Researcher: The target is a Zona occludens toxin N-terminal domain-containing protein from Bacillota, possibly just one domain of it: MSKGYAISIYFGVPGSGKTTFAAYLAKRDLKKKKRVWSNVPITGTYQLDPQTDIGNYMICDGRVIIDEAGIEYNNRNFKNFSDKQNYFYKYHRHNQLDIDIFSQGYDDMDKKLRILAQKLYVVKKSLIPFFVVRKSIKKRVGINEVTKEIIDEYYFVPFSSKYIFAPTLWKMFNTYSRRELPQKDWSVW

The starting binder is a nanobody, numbered sequentially along its chain: QVQLQESGGGLVQAGGSLRLSCAASGNTSSIFYSGWYRQAPGKERELVAGIYRSGTIVYADSVKGRFTISRDNAKNTVYLQMNSLKPEDTAVYYCAVFVPDEDDEYEFYPYWGQGTQVTVSS

In silico complex, binder last:
């Protein structure tokens, strides 16, 4: 029986191994015969356009991988969800979906997504060559001792590191993957 | 489960040598990677040298040419030969191994030793 479905947010700078970790999540679920949608070009996943597909098409019984940078390049509306998109994220469990969102920074993340996410992670290159590490983080209430202001503090959860050996996943990015699209008899001038 | 025991640390004068040993016990046949790390007071832990099951070896730039990692598979032991020691090499040295998960072929678990102190005096 599958455990509960979750929205997870993964933070990491460019070059941190975010795409490698996204490939790991995809490959794990694909081996279990689950469907995976991604706006990152990962072998074996359905190509997702978050701007046009979320809230407009049935996406269920699987995993959705979203790189926030890809959304920002194509559309700035990720931070301002439509009603249909908001429903999709709020009720992802009704569709039996795990949703993984990859972002560069927590402070730049949409507040609605931060409230909806059940799991927060940092992805970075590990001290061990060829390994990517994912660490769990949690929010707690802190106090600035100088200003006495209440602030949000984030801390690493002990013993939460997951290490992934990256080279076994690299071919999922280097493998050309052709979509099944209709042929067209192109006219020449 | 894997247990690690480091040995060979101590006090040595600059220019001297030490050999660190890391003996592994338990389910050692699955070890994929073994490495040495060090942490000086007030600094973050850093890689010193590592060896993969394949035999591939990596070194930190700061120790290349002075330190040598090797292993003895019959004894399940990894060694760090440290030559031409400098005061900057003073730190607690940790052995670490990575073992693959039985069910998820892409996930690995680290096991760490307790550390051994190396002090290099001028």
């Amino acid at each position: 029986m599958s455990k509960g479905y979750a929205i997870s947010i993964y933070f990491g700078v460019p070059g941190s191994g975010k795409t490698t970790f996204a490939a790991y999540l995809a490959k794990r679920d694909l081996k279990k015969k689950k469907r995976v949608w991604s706006n990152v070009p990962i072998t074996g996943t359905y190509q997702l356009d978050p701007q046009t597909d979320i809230g407009n098409y049935m996406i269920c019984d699987g995993r959705v991988i979203i790189d926030e940078a890809g959304i920002e390049y194509n559309n700035r509306n990720f931070k301002n969800f439509s009603d249909k998109q908001n429903y999709f994220y709020k009720y992802h469990r009704h569709n039996q979906l795990d949703i993984d969102i990859f972002s560069q920074g927590y402070d730049d993340m949409d507040k609605k997504l931060r409230i909806l996410a059940q799991k927060l992670y940092v992805v970075k290159k590990s001290l061990i060559p060829f390994f990517v590490v994912r660490k769990s983080i949690k929010k707690r209430v802190g106090i600035n001792e100088v200003t006495k202001e209440i602030i949000d503090e984030y801390y690493f959860v002990p013993f939460s590191s997951k290490y992934i050996f990256a080279p076994t996943l690299w071919k999922m990015f280097n493998t050309y993957s052709r979509r099944e699209l209709p042929q067209k008899d192109w006219s020449v001038w | 489960q894997v247990q690690l025991q480091e040995s060979g640390g101590g006090l040595v004068q600059a220019g001297g040598s030490l050999r660190l040993s890391c003996a592994a016990s338990g389910n050692t046949s699955s070890i994929f990677y073994s490495g040495w790390y060090r942490q000086a007071p007030g600094k973050e832990r850093e890689l010193v040298a590592g060896i993969y099951r394949s035999g591939t070896i990596v070194y930190a730039d700061s120790v290349k040419g002075r330190f040598t990692i090797s292993r003895d598979n019959a004894k399940n032991t990894v060694y760090l030969q440290m030559n031409s020691l400098k005061p900057e090499d003073t730190a607690v040295y940790y052995c670490a191994v990575f073992v693959p998960d039985e069910d998820d072929e892409y996930e690995f678990y680290p096991y760490w030793g307790q550390g051994t102190q190396v002090t290099v005096s001028s």

Where do they meet?

Modeller: The target offers a hydrophobic loop from Leu127 to Phe131, a strand from Lys162 to Phe165, and a helix bearing Tyr24, Lys27, Arg28 and Lys31. The nanobody's CDR3 reaches all of these, while CDR1, CDR2 and the framework gather around the loop. All structures and binding effects here are computed estimates, untested by experiment.

Researcher: Is Y106R, in CDR3, harmful or helpful?

Modeller: Harmful, the prediction suggests. Tyr106 lies against the target's Tyr24, Lys27, Thr168 and Leu169, and with arginine the complex cannot be modelled reliably. Losing the ring and bringing positive charge to a basic helix could both contribute.

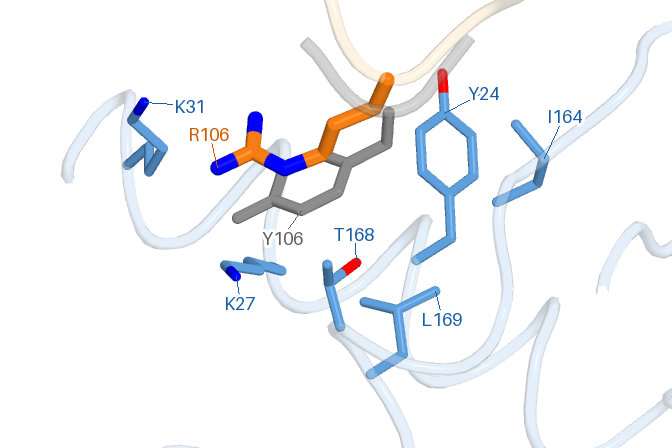
Y106R near target Tyr24, Lys27 and Lys31, with the old side chain gray, the new one orange and target residues blue. The close-ups each come from a single predicted structure, whose polar contacts are dashed; some don't hold up in repeat predictions, and the text doesn't count them.

Researcher: How would you classify Y106S with F108W, both in CDR3?

Modeller: Detrimental to predicted affinity. Serine gives up the ring beside target Tyr24, while tryptophan enlarges Phe108, which touches target Phe131 and Phe165. No dependable binding arrangement emerges, and either replacement could be responsible.

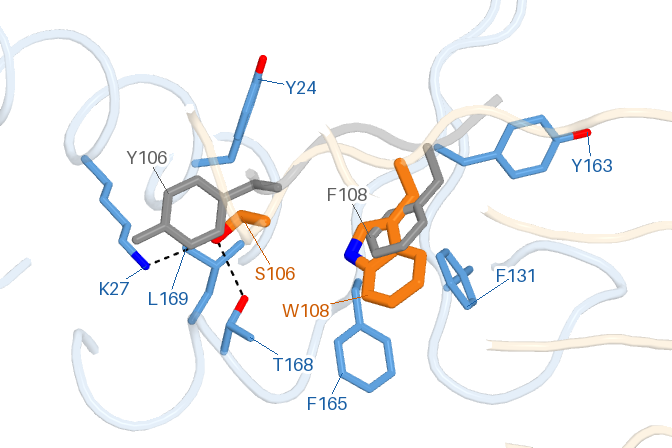
Y106S and F108W with target Tyr24, Lys27, Phe131 and Phe165.

Researcher: Explain what F108Y does to binding.

Modeller: It leaves predicted binding about the same. Tyrosine keeps the contacts with target Phe131 and Phe165 and the backbone hydrogen bond to Tyr163, so the added hydroxyl seems tolerated. The starting design remains the current lead.

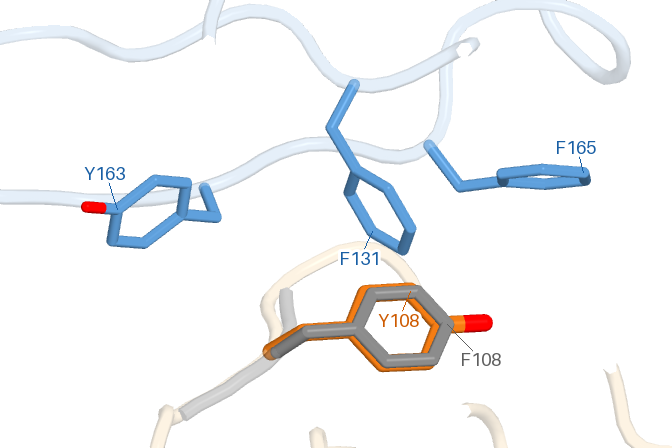
F108Y beside target Phe131, Tyr163 and Phe165.

Researcher: What consequence do F32W and Y33F, in CDR1, have together with F108L?

Modeller: Modelled binding becomes weaker. Phe32 and Phe108 both meet target Phe131 and Phe165, and Tyr33 meets Ile128. Reshaping this aromatic cluster leaves the nanobody's placement uncertain, with no single replacement identifiable as the cause.

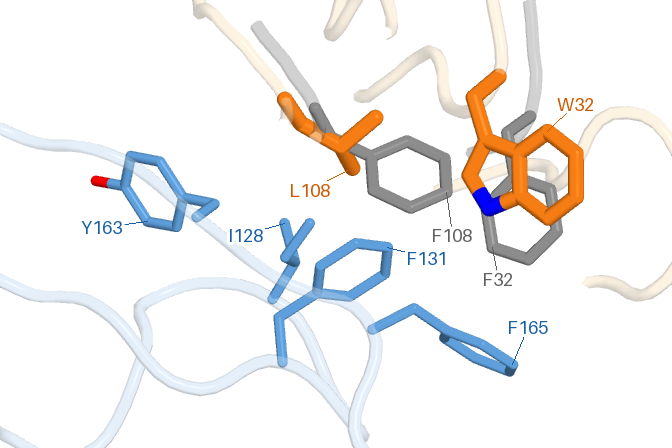
F108L and F32W near target Ile128, Phe131 and Phe165.

Researcher: Is binding better after F98K and P110H in CDR3?

Modeller: No, it is predicted to be worse. Phe98 nestles among target Ile128, Phe131 and Tyr163, and Pro110 also touches Tyr163. The variant has no trustworthy bound structure. Burying lysine's charge there is plausibly costly, though histidine may contribute.

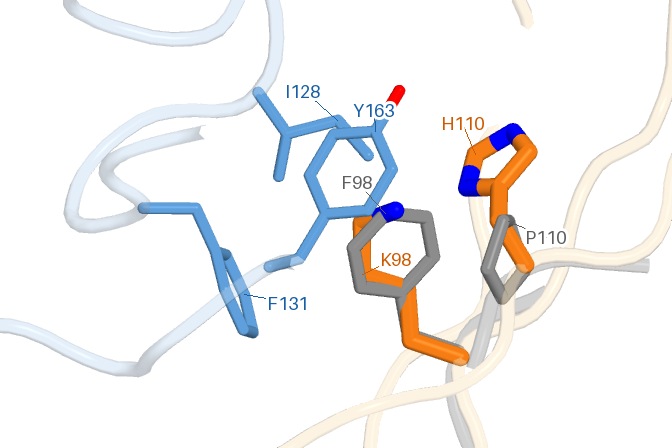
F98K and P110H with target Ile128, Phe131 and Tyr163.

Researcher: Is F108W alone harmful or helpful?

Modeller: Harmful, apparently, in the modelling. The fit that Phe108 makes against target Phe131 and Phe165 gives way to an unresolved arrangement. Since tyrosine is tolerated, I infer that tryptophan's wider ring is too bulky.

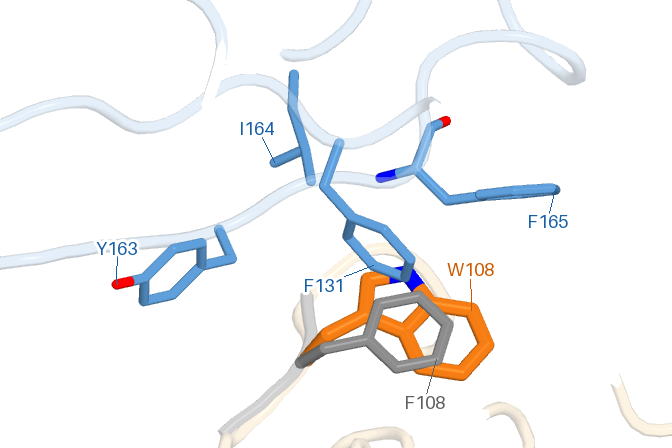
F108W among target Phe131, Tyr163, Ile164 and Phe165.

Researcher: Classify Y106R, E107F and P110R together, all in CDR3.

Modeller: Detrimental, by prediction. They remove the ring beside target Tyr24, Glu107's salt bridge to Lys162, and the proline against Tyr163. No reliable complex forms in the model. Y106R does that alone, so we learn little about the others.

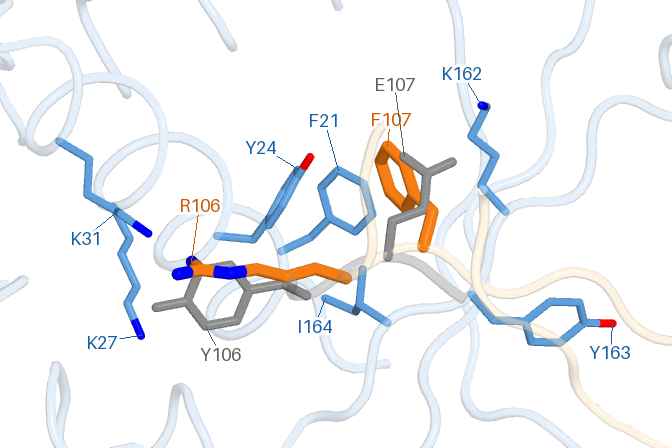
Y106R and E107F near target Tyr24, Lys27 and Lys162.

Researcher: What does Y33R do to binding?

Modeller: It is expected to impair it. Tyr33 in CDR1 covers target Ile128, and with arginine the binding position becomes unclear. A charged group is probably a poor partner for that hydrocarbon side chain.

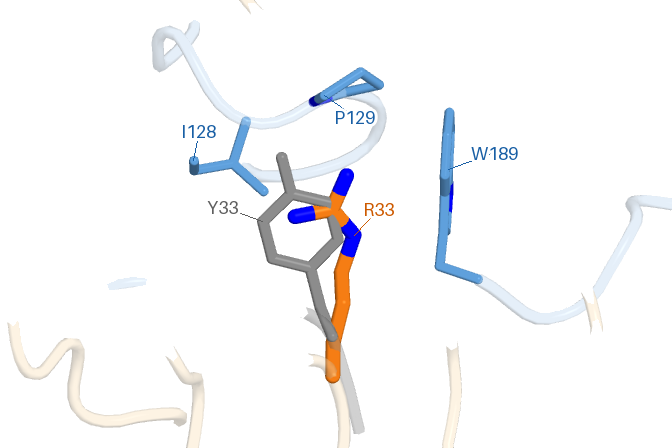
Y33R with target Ile128, Pro129 and Trp189.

Researcher: What consequence does E107L have?

Modeller: Predicted binding becomes stronger. Leucine gives up the salt bridge to target Lys162 but still touches that residue and also reaches Tyr24. Nonpolar contact with the ring and lysine's hydrocarbon stem seems worth more than the charge pair. This variant becomes the current lead.

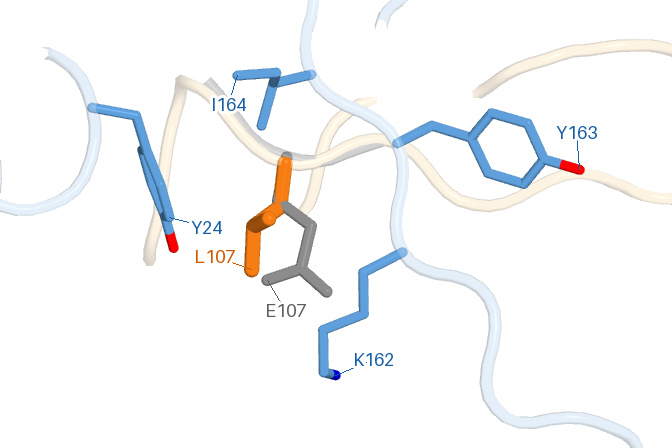
E107L with target Tyr24, Lys162 and Ile164.

Researcher: Is binding better after P110D?

Modeller: No, the model has it worse. Aspartate stays against target Tyr163 and adds a hydrogen bond to it, while CDR2's Val58 loses touch with Pro129. Those contacts don't clearly explain the decline, and proline stays.

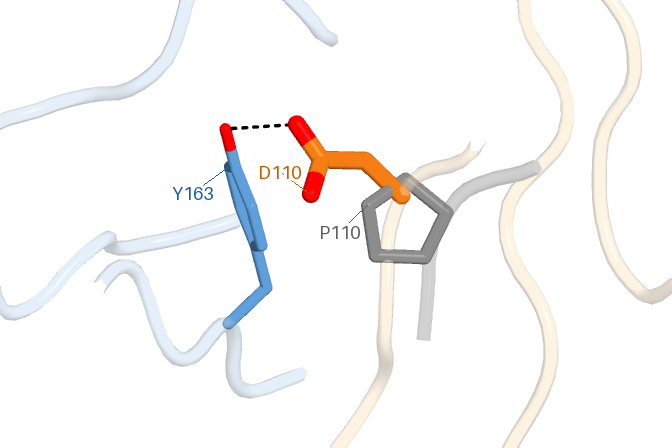
P110D beside target Tyr163.

Researcher: Is F98L with F108Y harmful or helpful?

Modeller: Very helpful, according to the prediction. Leu98 retains contact with target Ile128, Phe131 and Tyr163. Tyr108 trades Phe165 for Tyr163, keeping Phe131 and its backbone bond. In the framework, Tyr37 leaves Ile128 and hydrogen bonds to Leu127's backbone, and Arg45 reaches Leu127, although Val58 loses Pro129.

The smaller leucine may let the surfaces settle differently. F108Y was neutral earlier, but F98L is never seen alone, so the credit belongs to the pair. Both join the current lead.

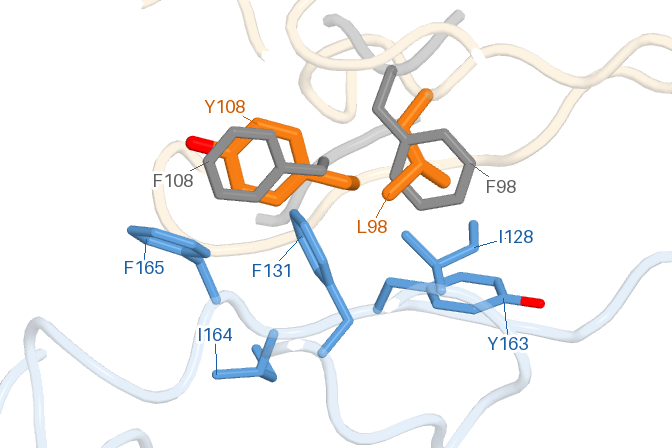
F108Y and F98L against target Ile128, Phe131, Tyr163 and Phe165.

Researcher: How would you classify Y52L in CDR2 with D101K in CDR3?

Modeller: Strongly detrimental to computed affinity. Leu52 keeps target Phe130 and exchanges Phe131 for Phe165, but cannot make tyrosine's hydrogen bond to Pro129's backbone. Lys101 loses aspartate's salt bridge to target Lys162 and finds no lasting partner, perhaps because like charges repel. Either loss could matter.

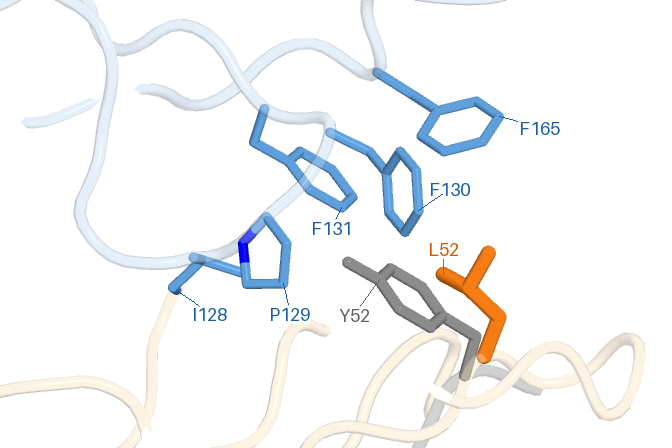
Y52L near target Pro129, Phe130, Phe131 and Phe165.

Researcher: Explain what Y52F, L107E and Y109S do together.

Modeller: They greatly impair predicted binding. Phe52 keeps target Phe130 but loses Phe131 and the bond to Pro129. In CDR3, Glu107 leaves Lys162, hydrogen bonds to Tyr24 and forms salt bridges with Arg28 and Arg134. Ser109 replaces a ring contact with a hydrogen bond to Lys162. The new polar links apparently fail to compensate, though the causes cannot be separated.

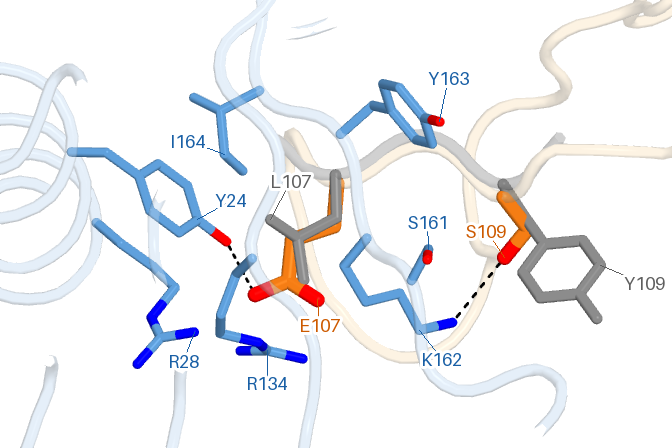
L107E and Y109S with target Tyr24, Arg28, Arg134 and Lys162.

Researcher: What consequence do Y106F, Y109T and P110D have?

Modeller: Binding becomes stronger in the model. Phe106 keeps tyrosine's contacts with target Tyr24, Lys27 and Arg28 and adds Lys31, which the binder's Glu105 now also leans against. Thr109 hydrogen bonds to Lys162, and Asp110 gives up Ser161 while bonding to Tyr163. P110D alone was unfavorable in an earlier design, so it may depend on its neighbors or simply be outweighed. All three enter the current lead.

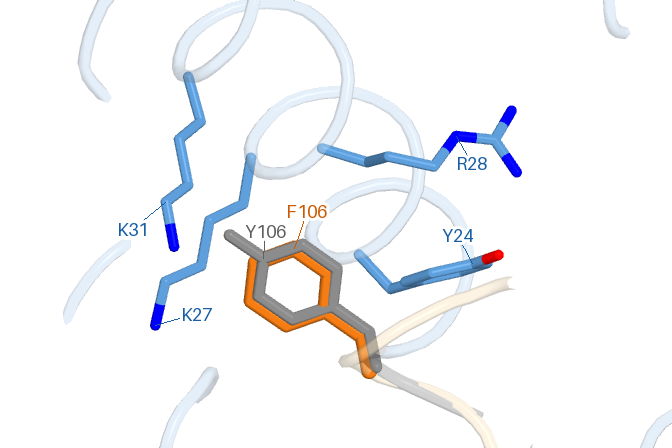
Y106F against target Tyr24, Lys27, Arg28 and Lys31.

Researcher: Is binding better after F106D and T109Y?

Modeller: No, it is expected to be worse. Asp106 gains a salt bridge with target Lys27 and hydrogen bonds to Thr168 and Phe165's backbone, but abandons Arg28 and Lys31. Tyr109 touches Lys162 without threonine's hydrogen bond. The binder's Asp101 and Asp104 lose their salt bridges, though Glu105 gains one. This fits a preference for a ring at 106, without isolating it.

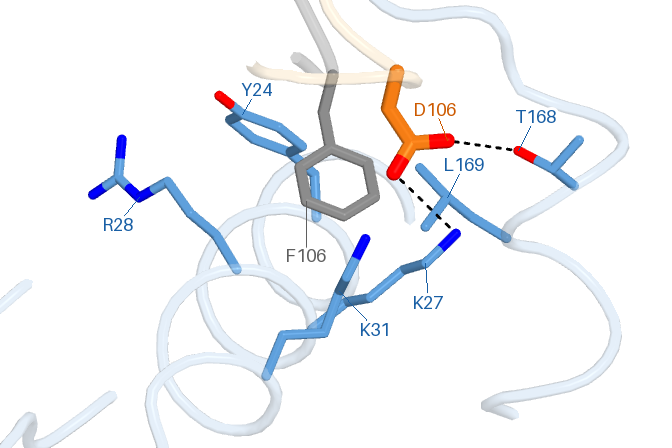
F106D near target Tyr24, Lys27, Arg28 and Thr168.

Researcher: Are Y33Q, L98F and D110E harmful or helpful together?

Modeller: Very harmful, as modelled. Gln33 keeps target Ile128 and adds Phe131, which Phe98 loses, while Glu110 preserves the Tyr163 contacts. Tyr37 shifts from Leu127 back to Ile128, and Thr109 loses its bond to Lys162. The larger residue at 98 may undo the earlier settling, but the other replacements cloud that inference.

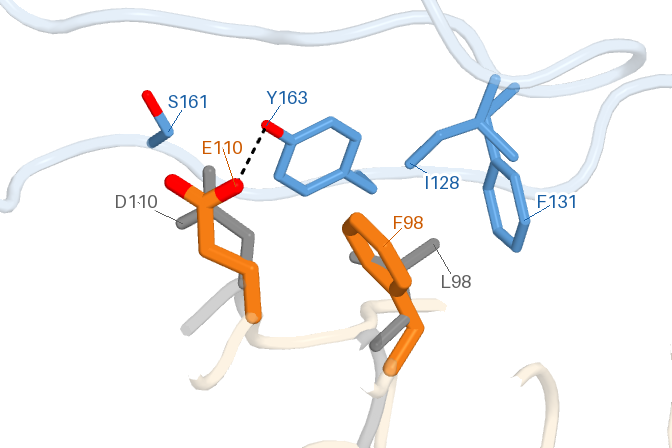
L98F and D110E with target Ile128, Phe131, Ser161 and Tyr163.

Researcher: Classify V58G, in CDR2.

Modeller: Neutral for predicted affinity. Val58 only grazes target Pro129 in the current lead, and glycine makes no persistent contact, so there seems little to lose. Valine stays.

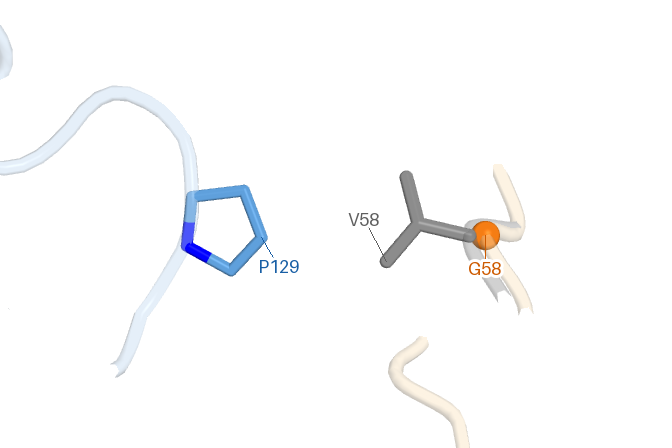
V58G beside target Pro129.

Researcher: Which design comes out best overall?

Modeller: The one carrying F98L, Y106F, E107L, F108Y, Y109T and P110D, all in CDR3. Its interface is modelled with confidence, and it is predicted to bind far better than the start.

Its sequence is: QVQLQESGGGLVQAGGSLRLSCAASGNTSSIFYSGWYRQAPGKERELVAGIYRSGTIVYADSVKGRFTISRDNAKNTVYLQMNSLKPEDTAVYYCAVLVPDEDDEFLYTDYWGQGTQVTVSS

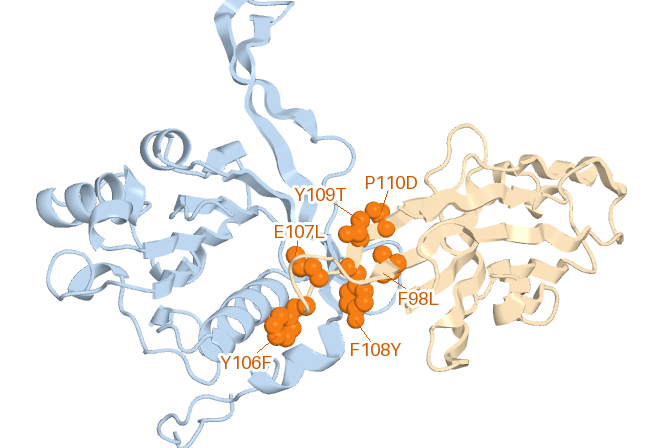
The final complex, with the target pale blue, the binder pale orange and side chains that differ from the start as orange spheres.

Researcher: What does this target want from a binder?

Modeller: The predictions favor nonpolar cover for the target's loop and strand: leucine at binder position 98, aromatics at 32 and 33, and tyrosine or phenylalanine at 108, whose backbone pairs with target Tyr163. The binder's Tyr37 and Tyr52 secure the loop through hydrogen bonds to its backbone.

Toward the helix, they favor a ring at 106 and leucine at 107. Around these, Asp101, Asp104 and Glu105 pair with target Lys162, Arg28 and Lys31, respectively. Thr109 and Asp110 add hydrogen bonds, though they are supported only in combination with Phe106.

They argue against arginine at 33 or 106 and tryptophan at 108, and less directly against lysine at 98 or 101 and removing Tyr52's hydroxyl. Even on this basic surface, they disfavor trading well-fitted hydrophobic side chains for extra salt bridges.